Scientist: A tryptophan sits on a strand at this site, with acidic side chains and a methionine nearby. The target is a fungal-type protein kinase domain-containing protein from Cercospora, and the binder is a 63-residue minibinder.

Target: MRPLHEELADELLSLYKFMVALQIPEEALKTPPPDGWPDETIRAHFEPGEKDEAVIKLLRHIPYIASDIEGYQIWEGCECNDFTETSTDCYDPLEETMDSCDWEPLKVERGKYLATLGKSAGRNGWYIFCDVRTSEVIHVDFQEGIVSVKESPRVFAEKTKKSFRKLDAYPIRPTKVCLAAMTEKDETSQIRKVFDKHGWPGESFQKSECLEDLAEF

Starting binder: SEEIKELFNKVKNSPGIVYIIEFIAEVYENPDLSEEEKEKEIYKELKYKLNRLIYIRKEKGLQ

A model of the two together, with the target as the first chain:
């Protein structure tokens, strides 16, 4: 059996390298040092006792997509929550007050055990957490609450890659990911032709040329 | 429109419906938008949000 932090680190690294090949600049990928990210850097984001030690250990050993360059998106309206930043610019969204939504049970009853992987870029984006008690990745919509079903790190990473390969999800730029389900069909069709023209999802994919053509959208 | 009515009927019991109402109110109060721009903005965002709610409810129902 593998520790969760090792499994999630491997699956996230695979996913983030896939996203670098697709749309994110290579220099944005932060790979953990062998001994993990500095403990004090991770803990600076939390009050003492706010997070279970398994959460801290997980956050110390996973890769990140840099948040101090641009708002790169790993899912629709979702940026990686980069705990390697020492500033207060990177925060745990569970600390925000959510007066009229389904967040309170998530904050009070489960928040101690949630590692934030992705934060919403705006009021209608997606949040992604890992629950260290269940070893599951959870997608959360601000307005609708927990959306995802039981997903291991492997299932999460492979399902996400599959969505991008099939162009059910696609970037129109490194800071903007769209879902086909919410995009006009003619626009989706034209975007899919751009990706096909440049060889997606094959190994010969012309990332820079594809992104240049997408800039017209 | 008939398209919007059909979408709405699929998600009318969703908690997210109240946030659509809040968005509509925000657009109507925006002094920088003409009446035509308000109508276009509301239609576009309403269609997006209704499709988003349909997507979410399908994901929840895959449990």
């Amino acid at each position: 059996m593998r520790p969760l932090h090792e499994e999630l680190a491997d699956e996230l690294l695979s996913l983030y390298k896939f996203m670098v090949a697709l749309q994110i600049p290579e220099e944005a990928l932060k790979t953990p040092p062998p001994d993990g990210w500095p403990d004090e850097t991770i803990r600076a984001h939390f009050e003492p006792g706010e997070k279970d030690e398994a959460v801290i250990k997980l956050l110390r050993h996973i890769p990140y997509i840099a948040s101090d360059i641009e708002g790169y998106q790993i899912w629709e309206g979702c940026e990686c929550n980069d705990f390697t930043e020492t500033s207060t610019d990177c925060y745990d969204p569970l600390e925000e007050t959510m007066d009229s939504c389904d967040w309170e049970p998530l904050k009070v009853e489960r928040g101690k055990y949630l590692a934030t992987l992705g934060k919403s870029a705006g009021r209608n984006g997606w949040y992604i957490f890992c629950d260290v008690r269940t070893s599951e990745v959870i997608h959360v919509d601000f307005q609708e609450g927990i959306v995802s079903v039981k997903e291991s790190p492997r299932v999460f990473a492979e399902k996400t890659k599959k969505s991008f390969r099939k162009l059910d999800a696609y970037p129109i730029r490194p800071t903007k990911v769209c879902l086909a389900a919410m995009t006009e069909k003619d626009e989706t069709s034209q975007i899919r032709k751009v990706f096909d023209k440049h060889g997606w999802p094959g190994e010969s994919f012309q990332k820079s040329e594809c992104l240049e053509d997408l800039a017209e959208f | 429109s008939e398209e919007i009515k059909e979408l709405f009927n699929k998600v009318k019991n969703s908690p997210g419906i109240v946030y659509i109402i809040e968005f509509i109110a925000e657009v109507y109060e925006n002094p920088d938008l003409s009446e035509e721009e308000k109508e276009k903005e509301i239609y576009k965002e309403l269609k997006y949000k209704l499709n988003r709610l349909i997507y979410i409810r399908k994901e929840k129902g895959l449990q």

How do they meet?

Colleague: Mainly through the binder's third helix, which lies against that tryptophan, the target's Trp126, and neighbouring loops. Every structure and binding effect here is a computational prediction, not a measurement.

Scientist: What does R52L do, in that helix?

Colleague: Predicted affinity falls sharply. The binder's Arg52 forms salt bridges with the target's Glu76 and Asp141, hydrogen-bonds to the Asn124 backbone, and rests against Trp126 and Met182. Leucine offers neither charge nor side-chain hydrogen bonds, which probably explains why the variant cannot be placed reliably.

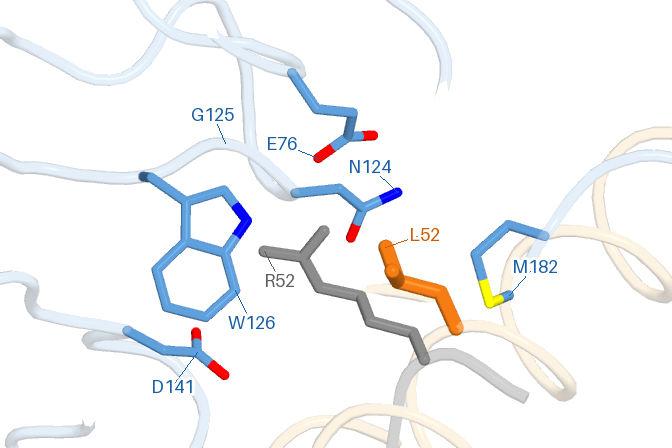
R52L near the target's Glu76, Trp126 and Asp141, with the old side chain gray, the new one orange and target residues blue. Only one of the repeated predictions is pictured each time, with dashes for its possible hydrogen bonds; the description keeps to bonds found in a majority of the models.

Scientist: And E26R+K49I?

Colleague: It is a far poorer predicted binder, with an uncertain docking position. The binder's Glu26, in the second helix, pairs with the target's Arg123, so arginine there could repel. Isoleucine cannot make Lys49's hydrogen bond to the target's Asn124. Either mutation could be responsible.

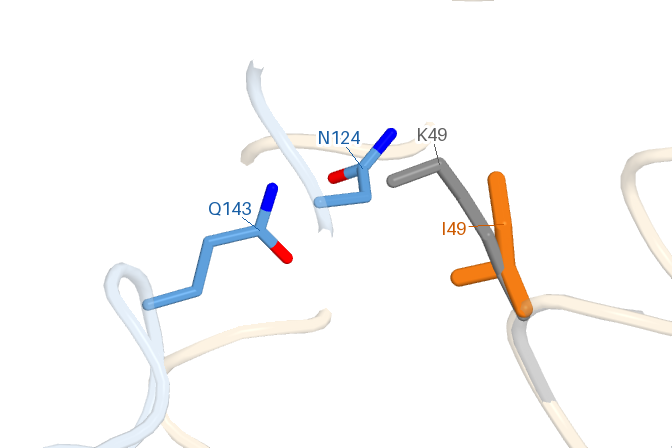
K49I near the target's Asn124 and Gln143, with the variant laid onto the earlier pose.

Scientist: What about Y55Q+Q63H?

Colleague: It scores below the parent sequence, our best so far, and its placement is unreliable. The binder's Tyr55 covers the target's Trp126, Leu179, Ala181 and Met182, a nonpolar patch that glutamine would presumably fill poorly. The terminal Gln63 has no lasting contact, though its mutation may contribute.

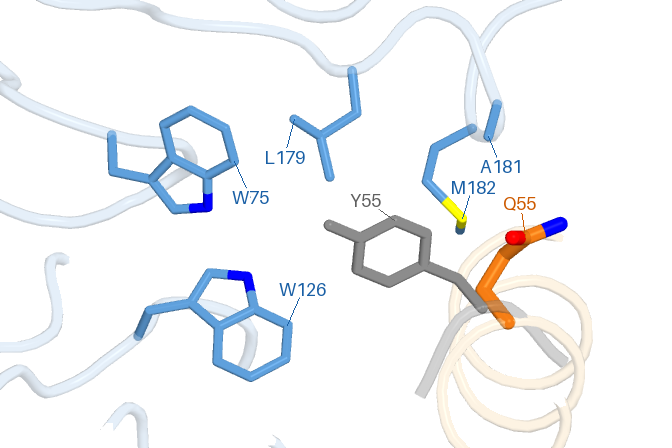
Y55Q beside the target's Trp126, Leu179, Ala181 and Met182.

Scientist: How does Y19M+L62P fare?

Colleague: Predicted affinity is essentially unchanged, so the parent sequence stays. In the second helix, Tyr19 hydrogen-bonds to the target's Ser100 and touches Gln143. Methionine instead lies along Arg123, Phe142 and Gln143, while two bonds to Glu144 disappear elsewhere, so gains and losses may cancel. Binder position 62 makes no regular contact either way.

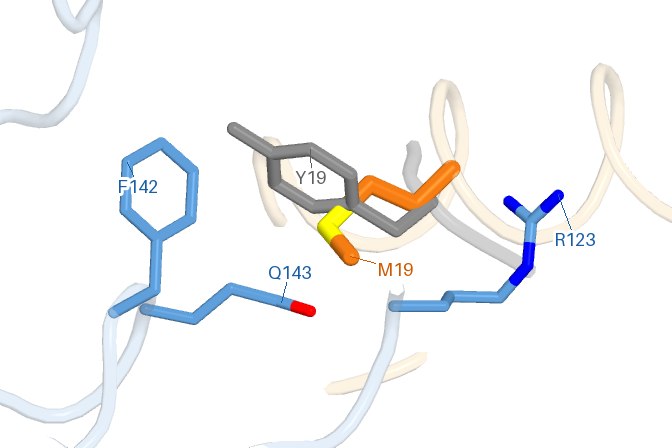
Y19M near the target's Arg123, Phe142 and Gln143, with the old binder laid onto the new pose.

Scientist: What happens with R52K?

Colleague: It is predicted to bind better and becomes the parent sequence. Lysine keeps the target's Asp141, the Asn124 backbone, Trp126 and Met182 as partners, though the Glu76 bridge is absent here. The binder's Glu45 and Tyr48 gain hydrogen bonds to Asn124, while Lys47 and Lys60 lose salt bridges. Perhaps the slimmer cation lets its neighbours settle closer.

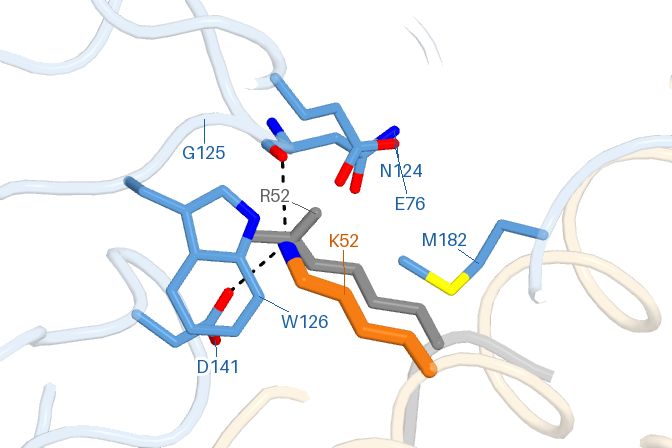
R52K among the target's Glu76, Asn124, Trp126 and Asp141.

Scientist: From there, E45Y+K60R?

Colleague: Predicted affinity rises, and both mutations carry forward. Tyr45 keeps glutamate's hydrogen bond to the target's Asn124, leans against that residue and also reaches Gln143. Near the helix's end, Arg60 retains lysine's contacts with Val147 and the Ile146 backbone, and adds the Glu144 backbone. Either could help. Lys52 now bridges to Glu76 too.

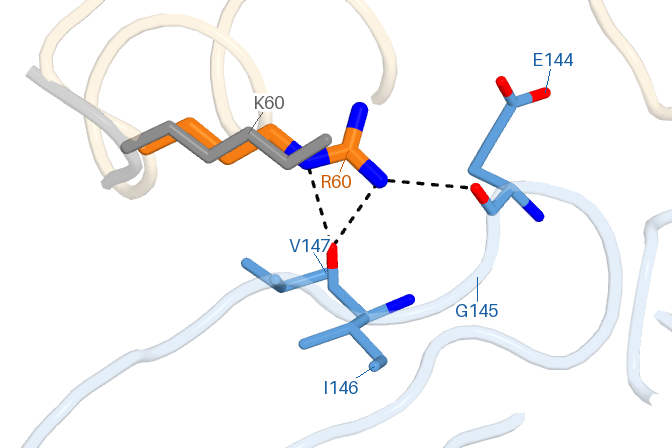
K60R beside the target's Glu144, Ile146 and Val147.

Scientist: What comes of N51K+K52R?

Colleague: That pair is inferior by the score. Lys51 touches the target's Met182, as asparagine does, and adds a salt bridge to Glu184. Arg52 keeps lysine's partners and adds the Gly125 backbone. However, the binder's Tyr45 and Ser14 lose hydrogen bonds to Asn124 and Glu144, respectively. The result fits the earlier preference for Lys52 without isolating it.

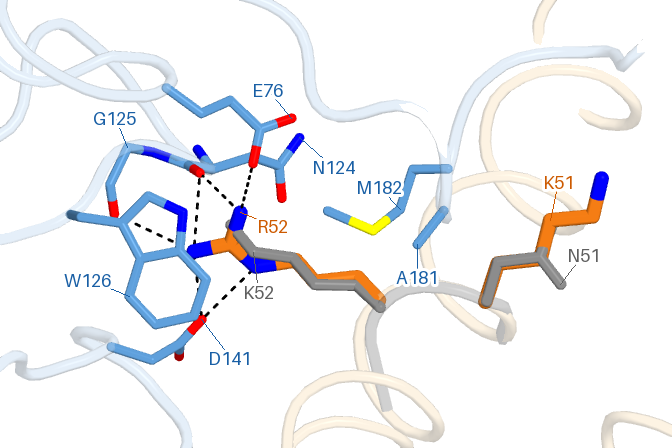
K52R and N51K near the target's Glu76, Asp141 and Met182.

Scientist: And K52Q alone?

Colleague: It is predicted to bind much worse. Glutamine hydrogen-bonds to the target's Asp141 and touches Met182, but gives up the salt bridges, Trp126 and the Asn124 backbone. This acidic pocket appears to need a positive charge as well as a hydrogen-bond donor.

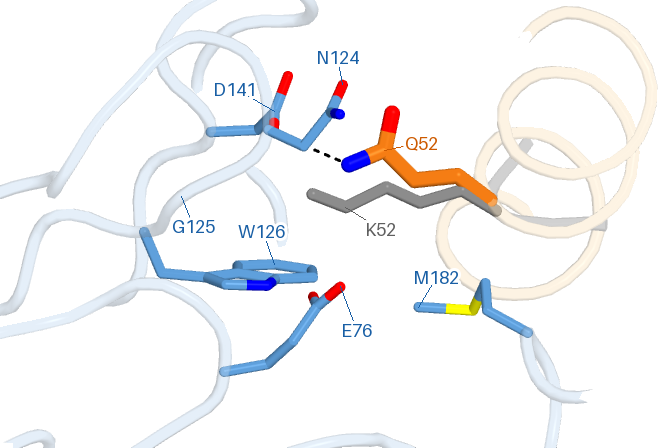
K52Q near the target's Glu76, Asp141 and Met182.

Scientist: Where does G16N+R60Q land?

Colleague: Below the parent sequence in predicted affinity. In the binder's loop, Gly16 only grazes the target's Gln143 and Glu144, whereas asparagine touches both and hydrogen-bonds to Glu144. Gln60 bonds to the Ile146 and Val147 backbone but loses arginine's Glu144 bond and its packing against Val147. The Tyr45 bond to Asn124 also goes. Those losses may outweigh the gains.

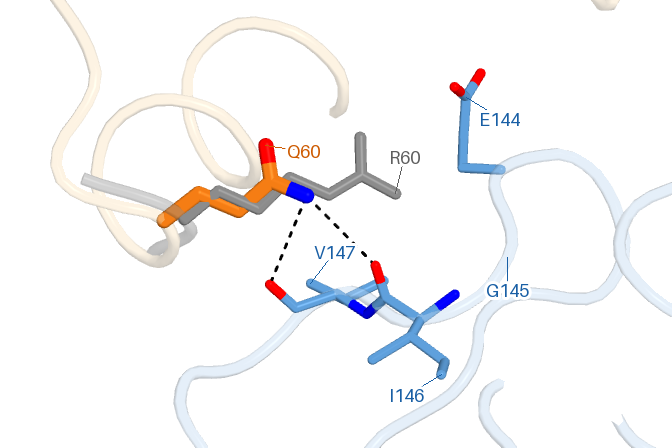
R60Q along the target's Glu144 to Val147.

Scientist: What about G16N+V18D?

Colleague: This is a poorer predicted binder. Asn16 now hydrogen-bonds to the backbone of the target's Gln143, binder position 18 stays out of contact, and Tyr45 again releases Asn124. Glycine may suit the loop's shape, or aspartate may suit the second helix less than valine does. The contacts don't settle it.

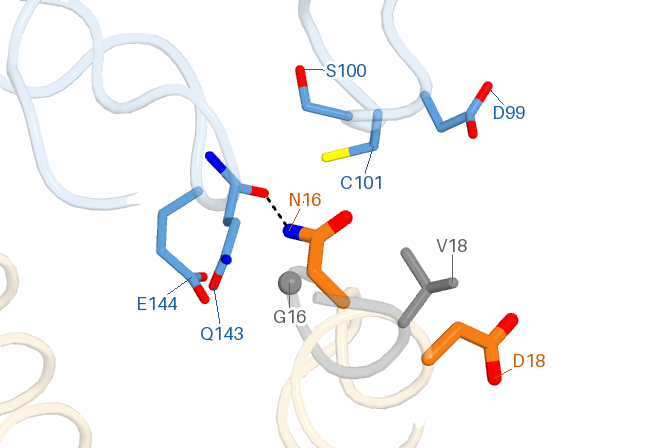
G16N and V18D near the target's Ser100, Gln143 and Glu144.

Scientist: How about Y19Q+K49M?

Colleague: Predicted affinity drops. Gln19 keeps tyrosine's current contacts with the target's Arg123 and Gln143 but loses Phe142. Lys49 hydrogen-bonds to Gln143 and pairs with Glu144 in the parent sequence, while methionine merely brushes Asn124. Losing that charge is a plausible cause, as is losing the ring.

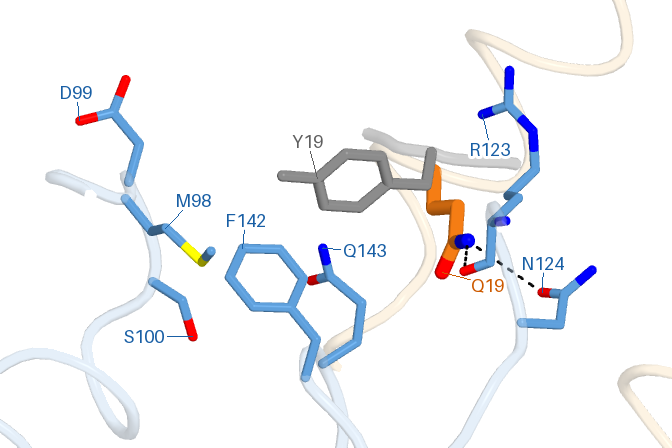
Y19Q beside the target's Arg123, Phe142 and Gln143.

Scientist: And N51R+R60Q?

Colleague: It scores below the parent sequence. Arg51 stays against the target's Met182 and, along with Lys47, gains a salt bridge to Glu184. Gln60 holds Ile146 and Val147 but drops the Glu144 backbone, and Tyr45 loses its Asn124 bond. Pairing with Glu184 apparently doesn't compensate.

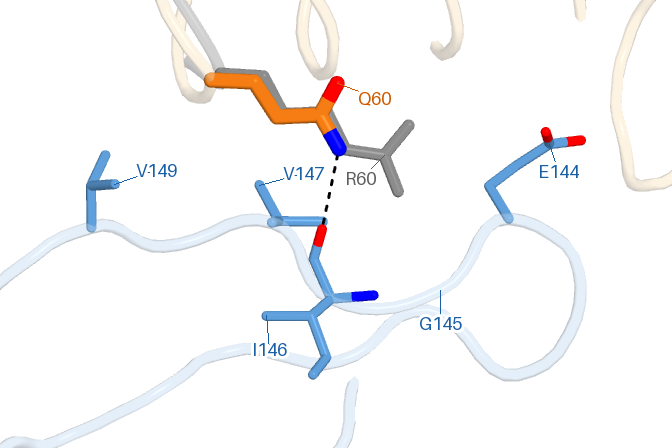
R60Q near the target's Glu144, Ile146, Val147 and Val149.

Scientist: What does K5E+G61K give?

Colleague: A better predicted binder, which becomes the parent sequence. Neither position holds a lasting target contact, before or after. The binder's Gln63, however, now meets the target's Ser148 and hydrogen-bonds to the Val149 backbone. Lysine favors helices more than glycine and might steady the third helix's end, but Glu5, in the first helix, could also contribute.

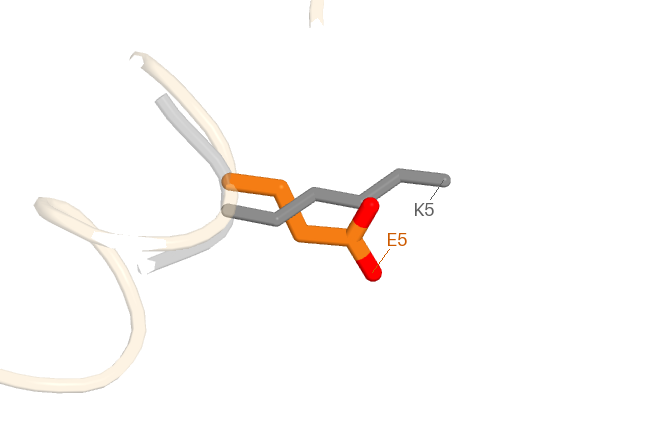
K5E, with no target residue close enough to be drawn.

Scientist: What is the effect of K52W?

Colleague: It is far inferior by the score. Tryptophan touches the target's Trp126 and Met182 and hydrogen-bonds to Asp141, but lysine's salt bridges and Asn124 backbone bond vanish. The binder's Tyr45 also loses Asn124 and Gln143. The ring lacks the charge and probably crowds the pocket.

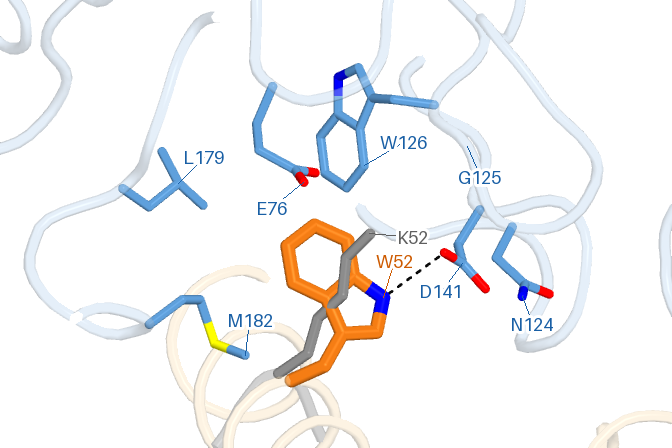
K52W among the target's Glu76, Trp126, Asp141 and Met182.

Scientist: And S14L+G16K, in the loop?

Colleague: Predicted affinity falls steeply. Leucine forfeits Ser14's hydrogen bond to the target's Glu144. Lys16 reaches beyond glycine to pair with Asp102 and bond to the Gln143 backbone, yet the binder's Tyr19 leaves Arg123 and Tyr45 leaves Asn124. Larger loop residues may shift the binder out of position.

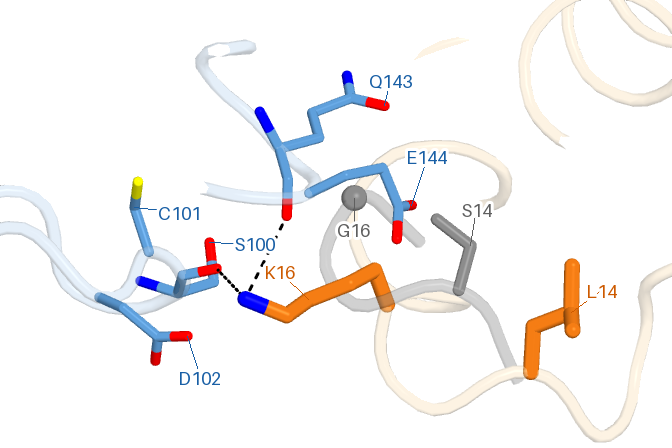
G16K and S14L near the target's Asp102, Gln143 and Glu144.

Scientist: What about K52R+R60K?

Colleague: The swap is predicted to bind far worse. Arg52 keeps lysine's contacts and adds the target's Gly125 backbone, but Lys60 only skims Ile146 and Val147, without arginine's hydrogen bonds. The binder's Tyr19, Glu22 and Phe23 also lose Arg123. The two cations seem not to be interchangeable, though their separate costs here are unknown.

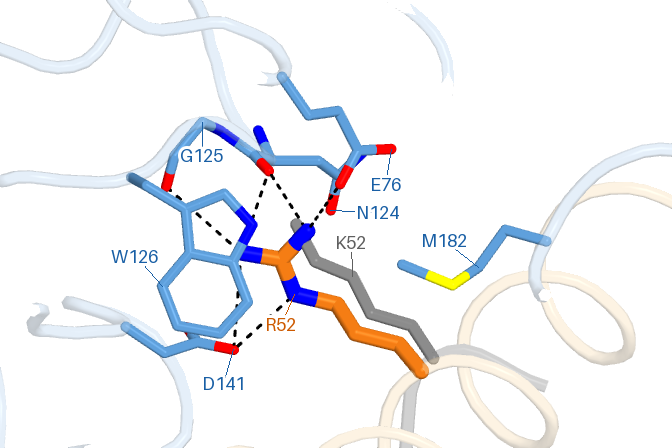
K52R near the target's Glu76, Gly125 and Asp141.

Scientist: Which design is best overall?

Colleague: The one carrying K5E+E45Y+R52K+K60R+G61K. It scores far above the start, and its interface is predicted with confidence.

Final binder: SEEIEELFNKVKNSPGIVYIIEFIAEVYENPDLSEEEKEKEIYKYLKYKLNKLIYIRKERKLQ

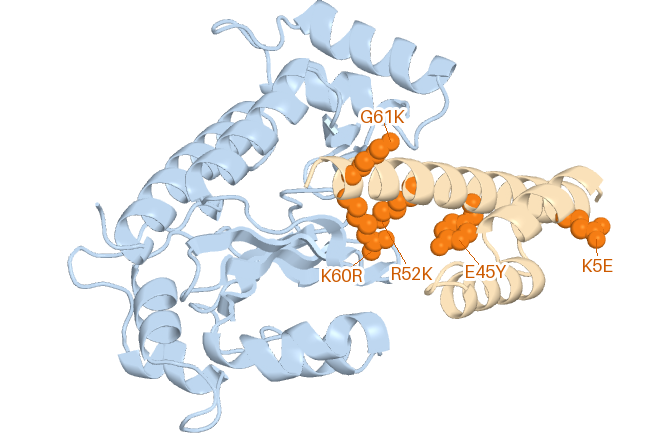
The whole final complex, with the target pale blue, the binder pale orange and side chains that differ from the start as orange spheres.

Scientist: So what does this target want from a binder?

Colleague: The predictions favor, most clearly, a positive charge at binder position 52, facing the target's Glu76 and Asp141, with lysine ahead of arginine. Around it, the binder's Tyr48, Tyr55 and Ile56 cover the nonpolar surface that includes Trp126 and Met182.

Other preferences rest on paired mutations and are less certain. They are Tyr45 against the target's Asn124, Lys49 by Gln143 and Glu144, and Arg60 donating hydrogen bonds to the Glu144 and Ile146 backbone. In the binder's second helix, an acidic residue at 26 suits the target's Arg123, and position 19 appears to accept tyrosine or methionine. The predictions also lean toward small residues at 14 and 16, and toward Glu5 with Lys61.

They disfavor uncharged residues at 52 and the variants with glutamine at 55 or 60. Extra salt bridges to the target's Glu184 or Asp102 bring no predicted gain in these designs, where the Tyr45 bond to Asn124 is often lost at the same time.